# Substitutions in a minibinder against the isochorismatase family protein YecD

Target, YecD from Pseudomonadota: MRSPLPPRGAVLLLIDLQCAIDHPSWGERNNPGAERQVARLLAHWRAQGWPVWHVRHDSTDATSHYRPGQPGHAFKPETAPIAGESIIPKQTNSAFIGTDLEKTLRDHGHDALVVAGVITNNSVEATVRMAGNLGLQAWLVADGCFTFARTDWHGTPRSAEDIHAMSLANLDGEYCTVVTADALLNALG

Starting minibinder, 65 residues: MKKELTQQQRGAIKRAEKAKNEDLEWKLHQVDRLLEFAEDNPERKEAYRKQAEVVLDSIIEQVAQ

A model of the two together, with the target as the first chain:
Amino acid sequence: MRSPLPPRGAVLLLIDLQCAIDHPSWGERNNPGAERQVARLLAHWRAQGWPVWHVRHDSTDATSHYRPGQPGHAFKPETAPIAGESIIPKQTNSAFIGTDLEKTLRDHGHDALVVAGVITNNSVEATVRMAGNLGLQAWLVADGCFTFARTDWHGTPRSAEDIHAMSLANLDGEYCTVVTADALLNALG
Amino acid sequence: MKKELTQQQRGAIKRAEKAKNEDLEWKLHQVDRLLEFAEDNPERKEAYRKQAEVVLDSIIEQVAQ
Repeated sequence: MRSPLPPRGAVLLLIDLQCAIDHPSWGERNNPGAERQVARLLAHWRAQGWPVWHVRHDSTDATSHYRPGQPGHAFKPETAPIAGESIIPKQTNSAFIGTDLEKTLRDHGHDALVVAGVITNNSVEATVRMAGNLGLQAWLVADGCFTFARTDWHGTPRSAEDIHAMSLANLDGEYCTVVTADALLNALG
Repeated sequence: MKKELTQQQRGAIKRAEKAKNEDLEWKLHQVDRLLEFAEDNPERKEAYRKQAEVVLDSIIEQVAQ
């Protein structure tokens, strides 16, 4: 039975919140307040002394704004790491592939993750899906994630919110528990 | 915050503002946000300023092309 709320001291895992995500080539996003919600979670985690881990995407694509050495690679200032917070570099969509994430979680006795970041249907989804398959407990913060519009397999344009909502629906109850920032902060405050 | 910029940096910003180029507009916005956060967060001021310098160098290089 999946718990509706994470335990106190769960790892706050932030995915790919780097300046590259703000480049206009992505198109229109949903959740314009997502960074504010993540900042609220960060403030609480930091006040409590709970672990905060930042996944940094290090693209190997020469044209990507996520490539190291490009301005887009830097963490967004709204949600940037501070001293004492771990940085997990990755080169794929899953934060578990080719990284120390699983080992570090196991070594520190962590089995609960609160996840936010970008984009909902790529790195966030891949990471949360794998966390569930690895037997970790994951809570996904719906209003702390965002994505962009895209055309579905049948050629129908879908809004960023449509893509986001479907990704959440596919994950919720199967790989994680979807929550809002307010629900978490009201319960854990 | 812009008054602490070098003459080269200020000139590059003005050229970037006139360029009507999405990539330069994105970089300009990034600089503005970083300098704002540097002002609002004294304990992390130097980290944000260093990051802003990297973006400013990229703007300078791009407008020179």

The site on YecD included the stretch from C19 to P24, nearby H65, and the segment from Q70 to I82. It offered proline rings, backbone hydrogen-bonding groups, and the acidic side chains of D22 and E78. The binder lay across it mainly with its second and third helices.

All structures and binding effects described here, however plausible, were computed rather than measured. Each mutant was made from the template, meaning the best design up to that point.

## Q30H

Binder Q30, in helix 2, rested on target C19 and hydrogen-bonded to the backbone of P71. With histidine there, the mutant ranked lower and was set aside. It could not be placed reliably on the target; perhaps the rigid, polar ring fitted less well than glutamine.

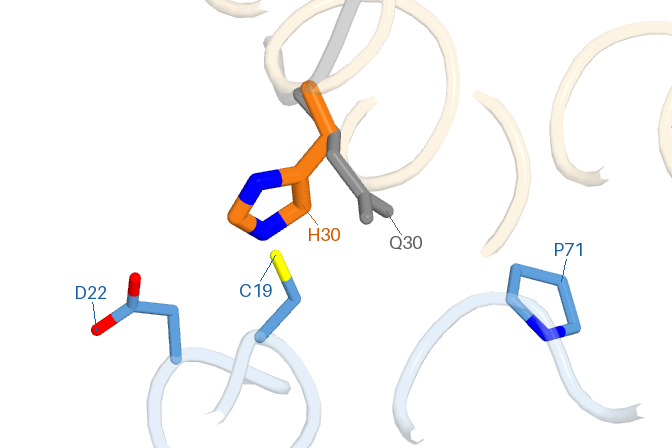
Q30H beside target C19, D22 and P71, with the old side chain gray, the new one orange and target residues blue. In every panel, a dashed line is a polar contact in that particular model; only those that persist from model to model count as bonds in the text.

## H29R

Binder H29, in helix 2, had no consistent contact with the target. The arginine mutant was predicted to bind more tightly and became the template. R29 only grazed target D22 and P24, so attraction to the acidic D22 was a likelier explanation than packing.

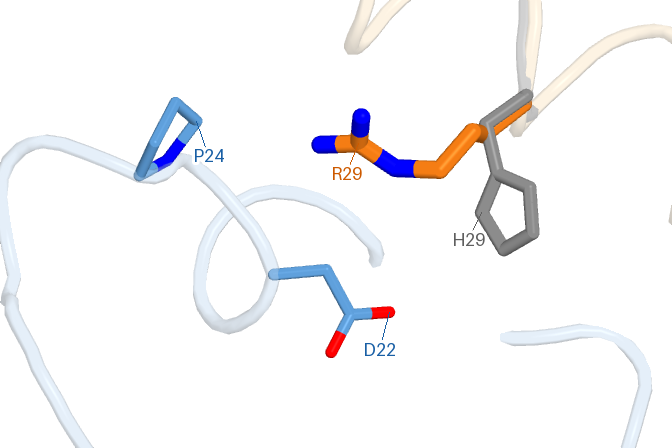
H29R with target D22 and P24.

## F37Q

Glutamine replaced binder F37, a helix 2 residue lying against target P77 and E78. This mutant was a far poorer predicted binder, and no dependable complex emerged. A flexible amide probably could not replace an aromatic face against the proline ring.

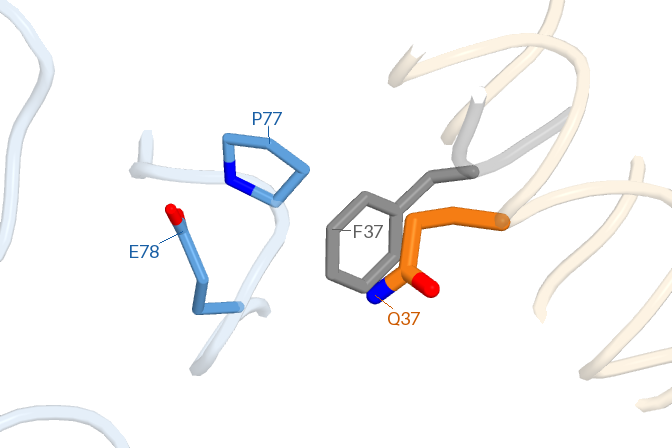
F37Q laid onto the earlier design's pose, with target P77 and E78.

## W26S

Binder W26, in helix 2, hydrogen-bonded to the backbone of target C19 and nestled among D22, H23, P24, H65 and G72. Changed to serine, it gave a mutant that ranked far lower. The binding arrangement became uncertain, presumably because so small a side chain left this hollow empty.

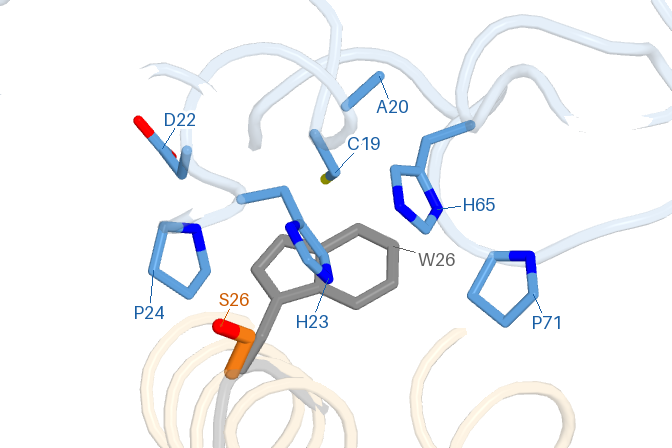
W26S laid onto the earlier design's pose, with target residues including C19, H23, P24 and H65.

## E22K + L34N + V55I

In helix 2, binder E22 touched target P24 and binder L34 touched target P77, while V55 in helix 3 brushed target P71. The triple mutant was predicted to bind far more weakly and had no trustworthy placement. Polar asparagine beside P77 was a plausible cause, but no substitution was tested alone.

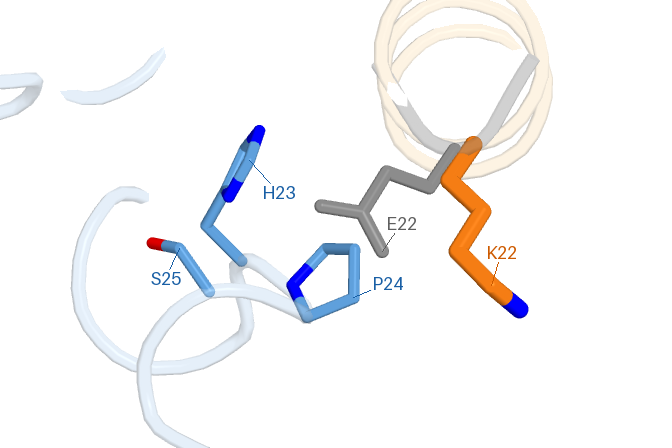
E22K with target H23, P24 and S25.

## R33L

Binder R33, in helix 2, formed a salt bridge with target E78. Substituting leucine made a much poorer predicted binder. The model settled on no clear complex, consistent with a need for positive charge opposite this acidic patch.

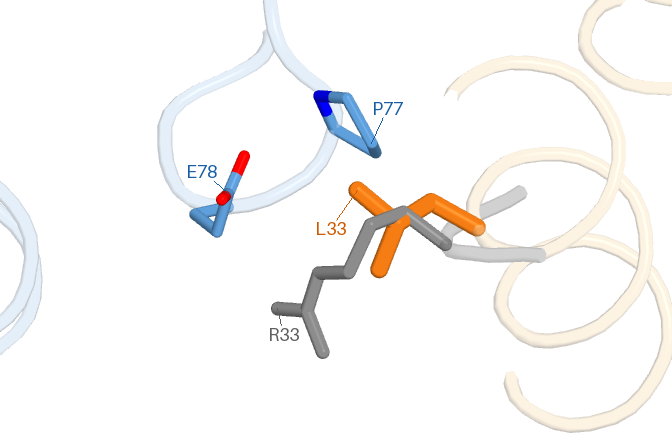
R33L with target P77 and E78.

## W26M

Methionine replaced binder W26 in the hollow lined by target H23, P24 and H65. By the model, the mutant was far less likely to bind, and its position was unresolved. Like serine, methionine lacks the broad indole ring and its NH donor, which suggested that hydrophobicity alone was insufficient.

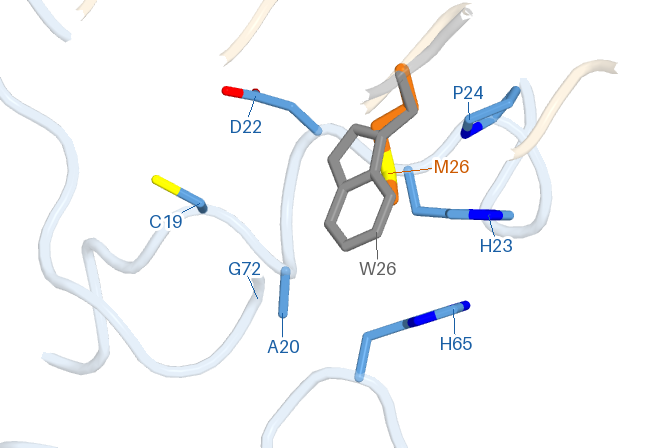
W26M laid onto the earlier design's pose, with target residues including C19, H23, P24 and H65.

## E22Q + L35F + F37L

These substitutions all lay in binder helix 2, where E22 met target P24, L35 had no regular target partner, and F37 covered target P77 and E78. The mutant ranked far lower and yielded no reliable complex. Loss of the ring at position 37 would agree with F37Q, although the other changes may have contributed.

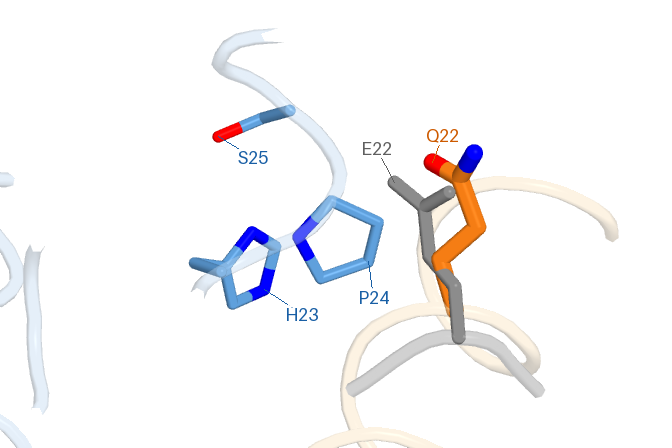
E22Q with target H23, P24 and S25.

## K20E + Q30W + F37M

Binder K20, in a loop, made no lasting target contact; binder Q30 lay against target C19 and P71, and binder F37 against target P77 and E78. The mutant was predicted to bind more weakly.

The binder shifted, with W30 meeting target H23, P24, H65, P71 and G72, much of the surface used by binder W26. M37 only skimmed target D22, K76 and E78, and E20 stayed free. Binder A47, Q51 and V54 gained contacts, but binder E22 left target P24, and binder D23 and W26 lost their hydrogen bonds to target H23 and C19. The tryptophans may have competed for one hollow.

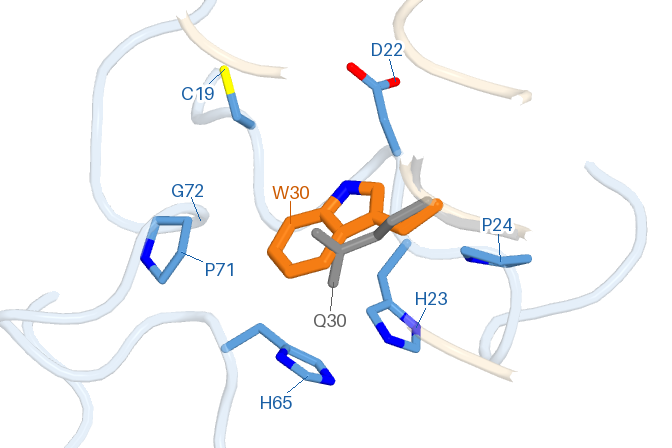
Q30W, with the old binder laid onto the new pose, among target residues including H23, P24, H65 and P71.

## D23Q + Q30H + R44Y

Binder D23, in helix 2, hydrogen-bonded to target H23, and binder Q30 touched target C19 and P71. The binder's loop residue R44 leaned on target I82, near the like-charged target R46. Together the substitutions gave a far poorer predicted binder with no clear placement. Q30H had been unfavorable alone, and losing the D23 or R44 contacts may have added to the cost.

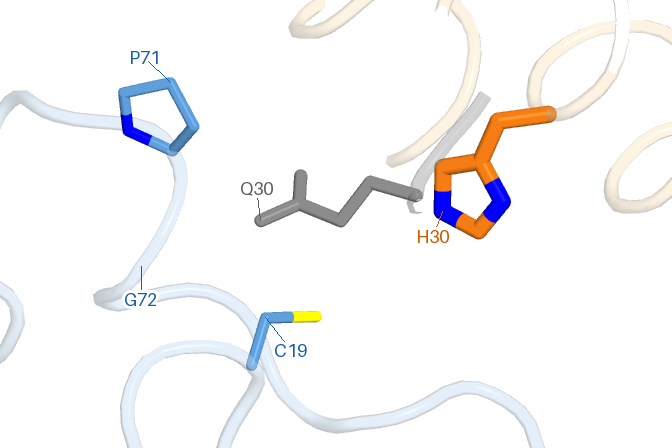
Q30H laid onto the earlier design's pose, with target C19, P71 and G72.

## R33K

Lysine replaced binder R33, the salt-bridge partner of target E78. The mutant was predicted to bind far more tightly and became the template, retaining H29R. K33 paired with both target D22 and E78 and lay against P77 and E78, despite the nearby positive charge of target K76. Its compact charged tip may have fitted better between the acids, though arginine had made similar contacts in the starting design.

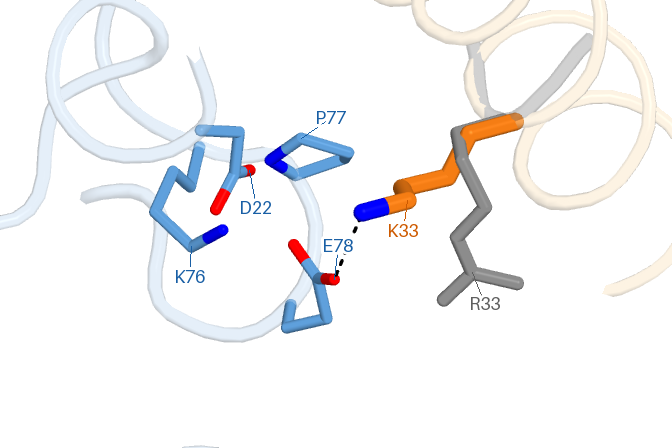
R33K with target D22, K76, P77 and E78.

## K14A + E25D + Q30I

Binder K14 in helix 1 and E25 in helix 2 had no persistent target contacts, whereas Q30 touched target C19. This mutant ranked lower. I30 kept the C19 contact and binder W26 reached target P71, but binder Q51 lost its hydrogen bond to the target F75 backbone, and binder S58 left target P71. This mutant alone could not show which substitution was responsible.

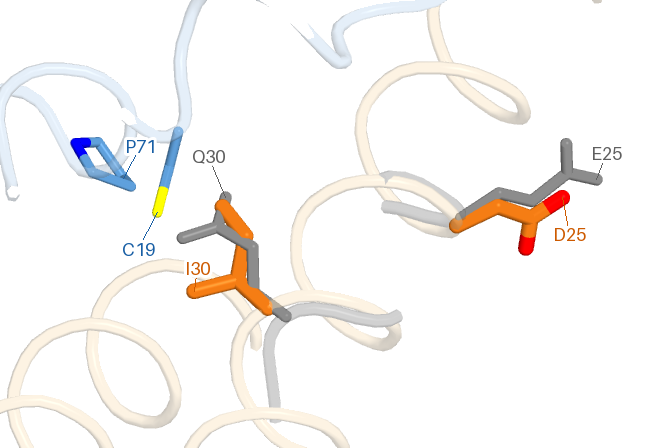
Q30I and E25D with target C19 and P71.

## Q30I

Binder Q30, adjoining target C19, was next changed to isoleucine alone. Predicted binding was essentially unchanged, and the template was kept. I30 still touched C19, and binder W26 again reached target P71. The position apparently did not require an amide, which pointed toward K14A or E25D in the preceding mutant.

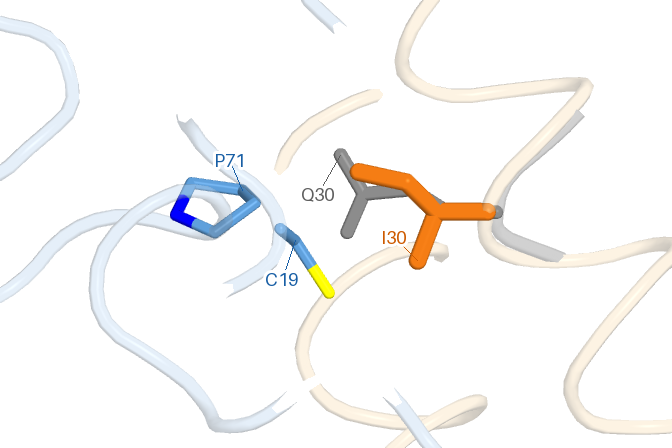
Q30I with target C19 and P71.

## E25D

Binder E25, which had no regular target partner, was shortened to aspartate. By the model, the mutant was far less likely to bind. D25 also stayed clear of the target, and the loss of contact between binder S58 and target P71 hardly explained so large an effect. Aspartate's low helix propensity may have mattered in this sequence context.

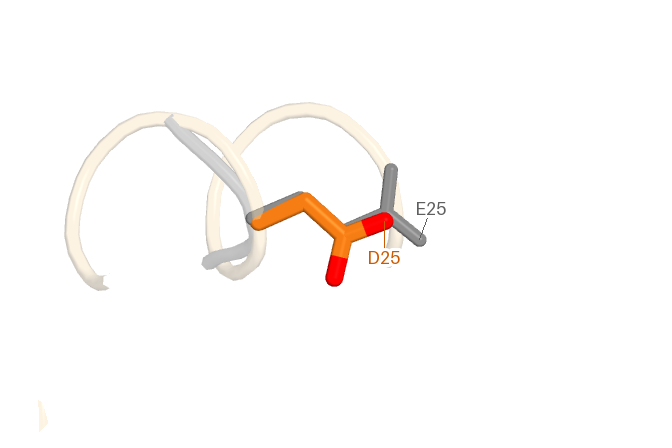
E25D, with no target residue close enough to be drawn.

## E22P + E25D + A52L

Binder E22, near the start of helix 2, rested on target P24; neither binder E25 nor A52 in helix 3 steadily touched the target. The mutant was a better predicted binder and became the template.

P22 only brushed target P24, D25 and L52 made no stable target contact, and binder Y48 lost its hydrogen bond to the target P77 backbone. The contacts therefore did not explain the gain. Proline may have favored the start of the helix, or leucine improved internal packing. Either way, the cost of E25D appeared to be offset or removed by its companions.

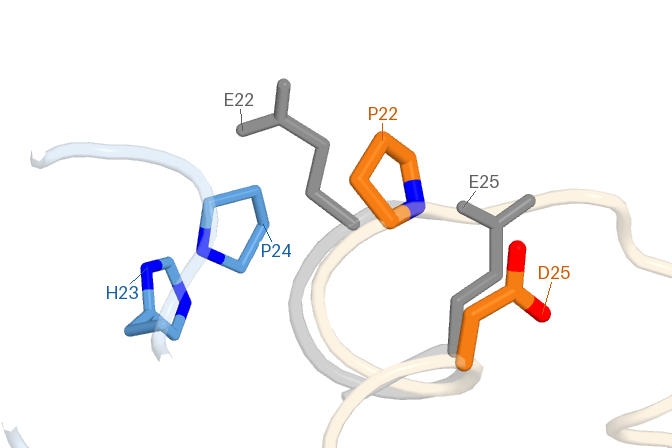
E22P and E25D with target H23 and P24.

## The best design: E22P + E25D + H29R + R33K + A52L

This design ranked far higher than the starting binder, and its interface was predicted with confidence.

Final sequence: MKKELTQQQRGAIKRAEKAKNPDLDWKLRQVDKLLEFAEDNPERKEAYRKQLEVVLDSIIEQVAQ

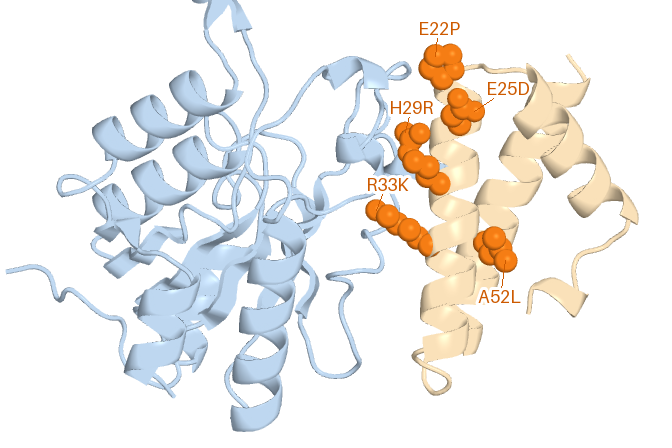
The whole final complex, with the target pale blue, the binder pale orange, and side chains that differ from the start as orange spheres.

## What the predictions favored against YecD

The predictions favored tryptophan at binder position 26, filling the hollow by target H23, P24 and H65 and hydrogen-bonding to the C19 backbone. They also favored phenylalanine at 37 against target P77 and E78, and a positive charge at 33 opposite target E78, with lysine well ahead of arginine. Arginine at 29, near target D22, was preferred to histidine. Position 30 accepted glutamine or isoleucine against target C19.

Other modelled contacts were never tested singly. Binder D23 and Q51 hydrogen-bonded to target H23 and the F75 backbone, respectively. Binder L34 and Y48 covered target P77, binder V55 and S58 met target P71, and binder R44 met target I82.

The predictions disfavored serine or methionine at 26, histidine at 30, leucine at 33 and glutamine at 37. Aspartate at 25 was best avoided on its own, and ranked higher only in the company of E22P + A52L.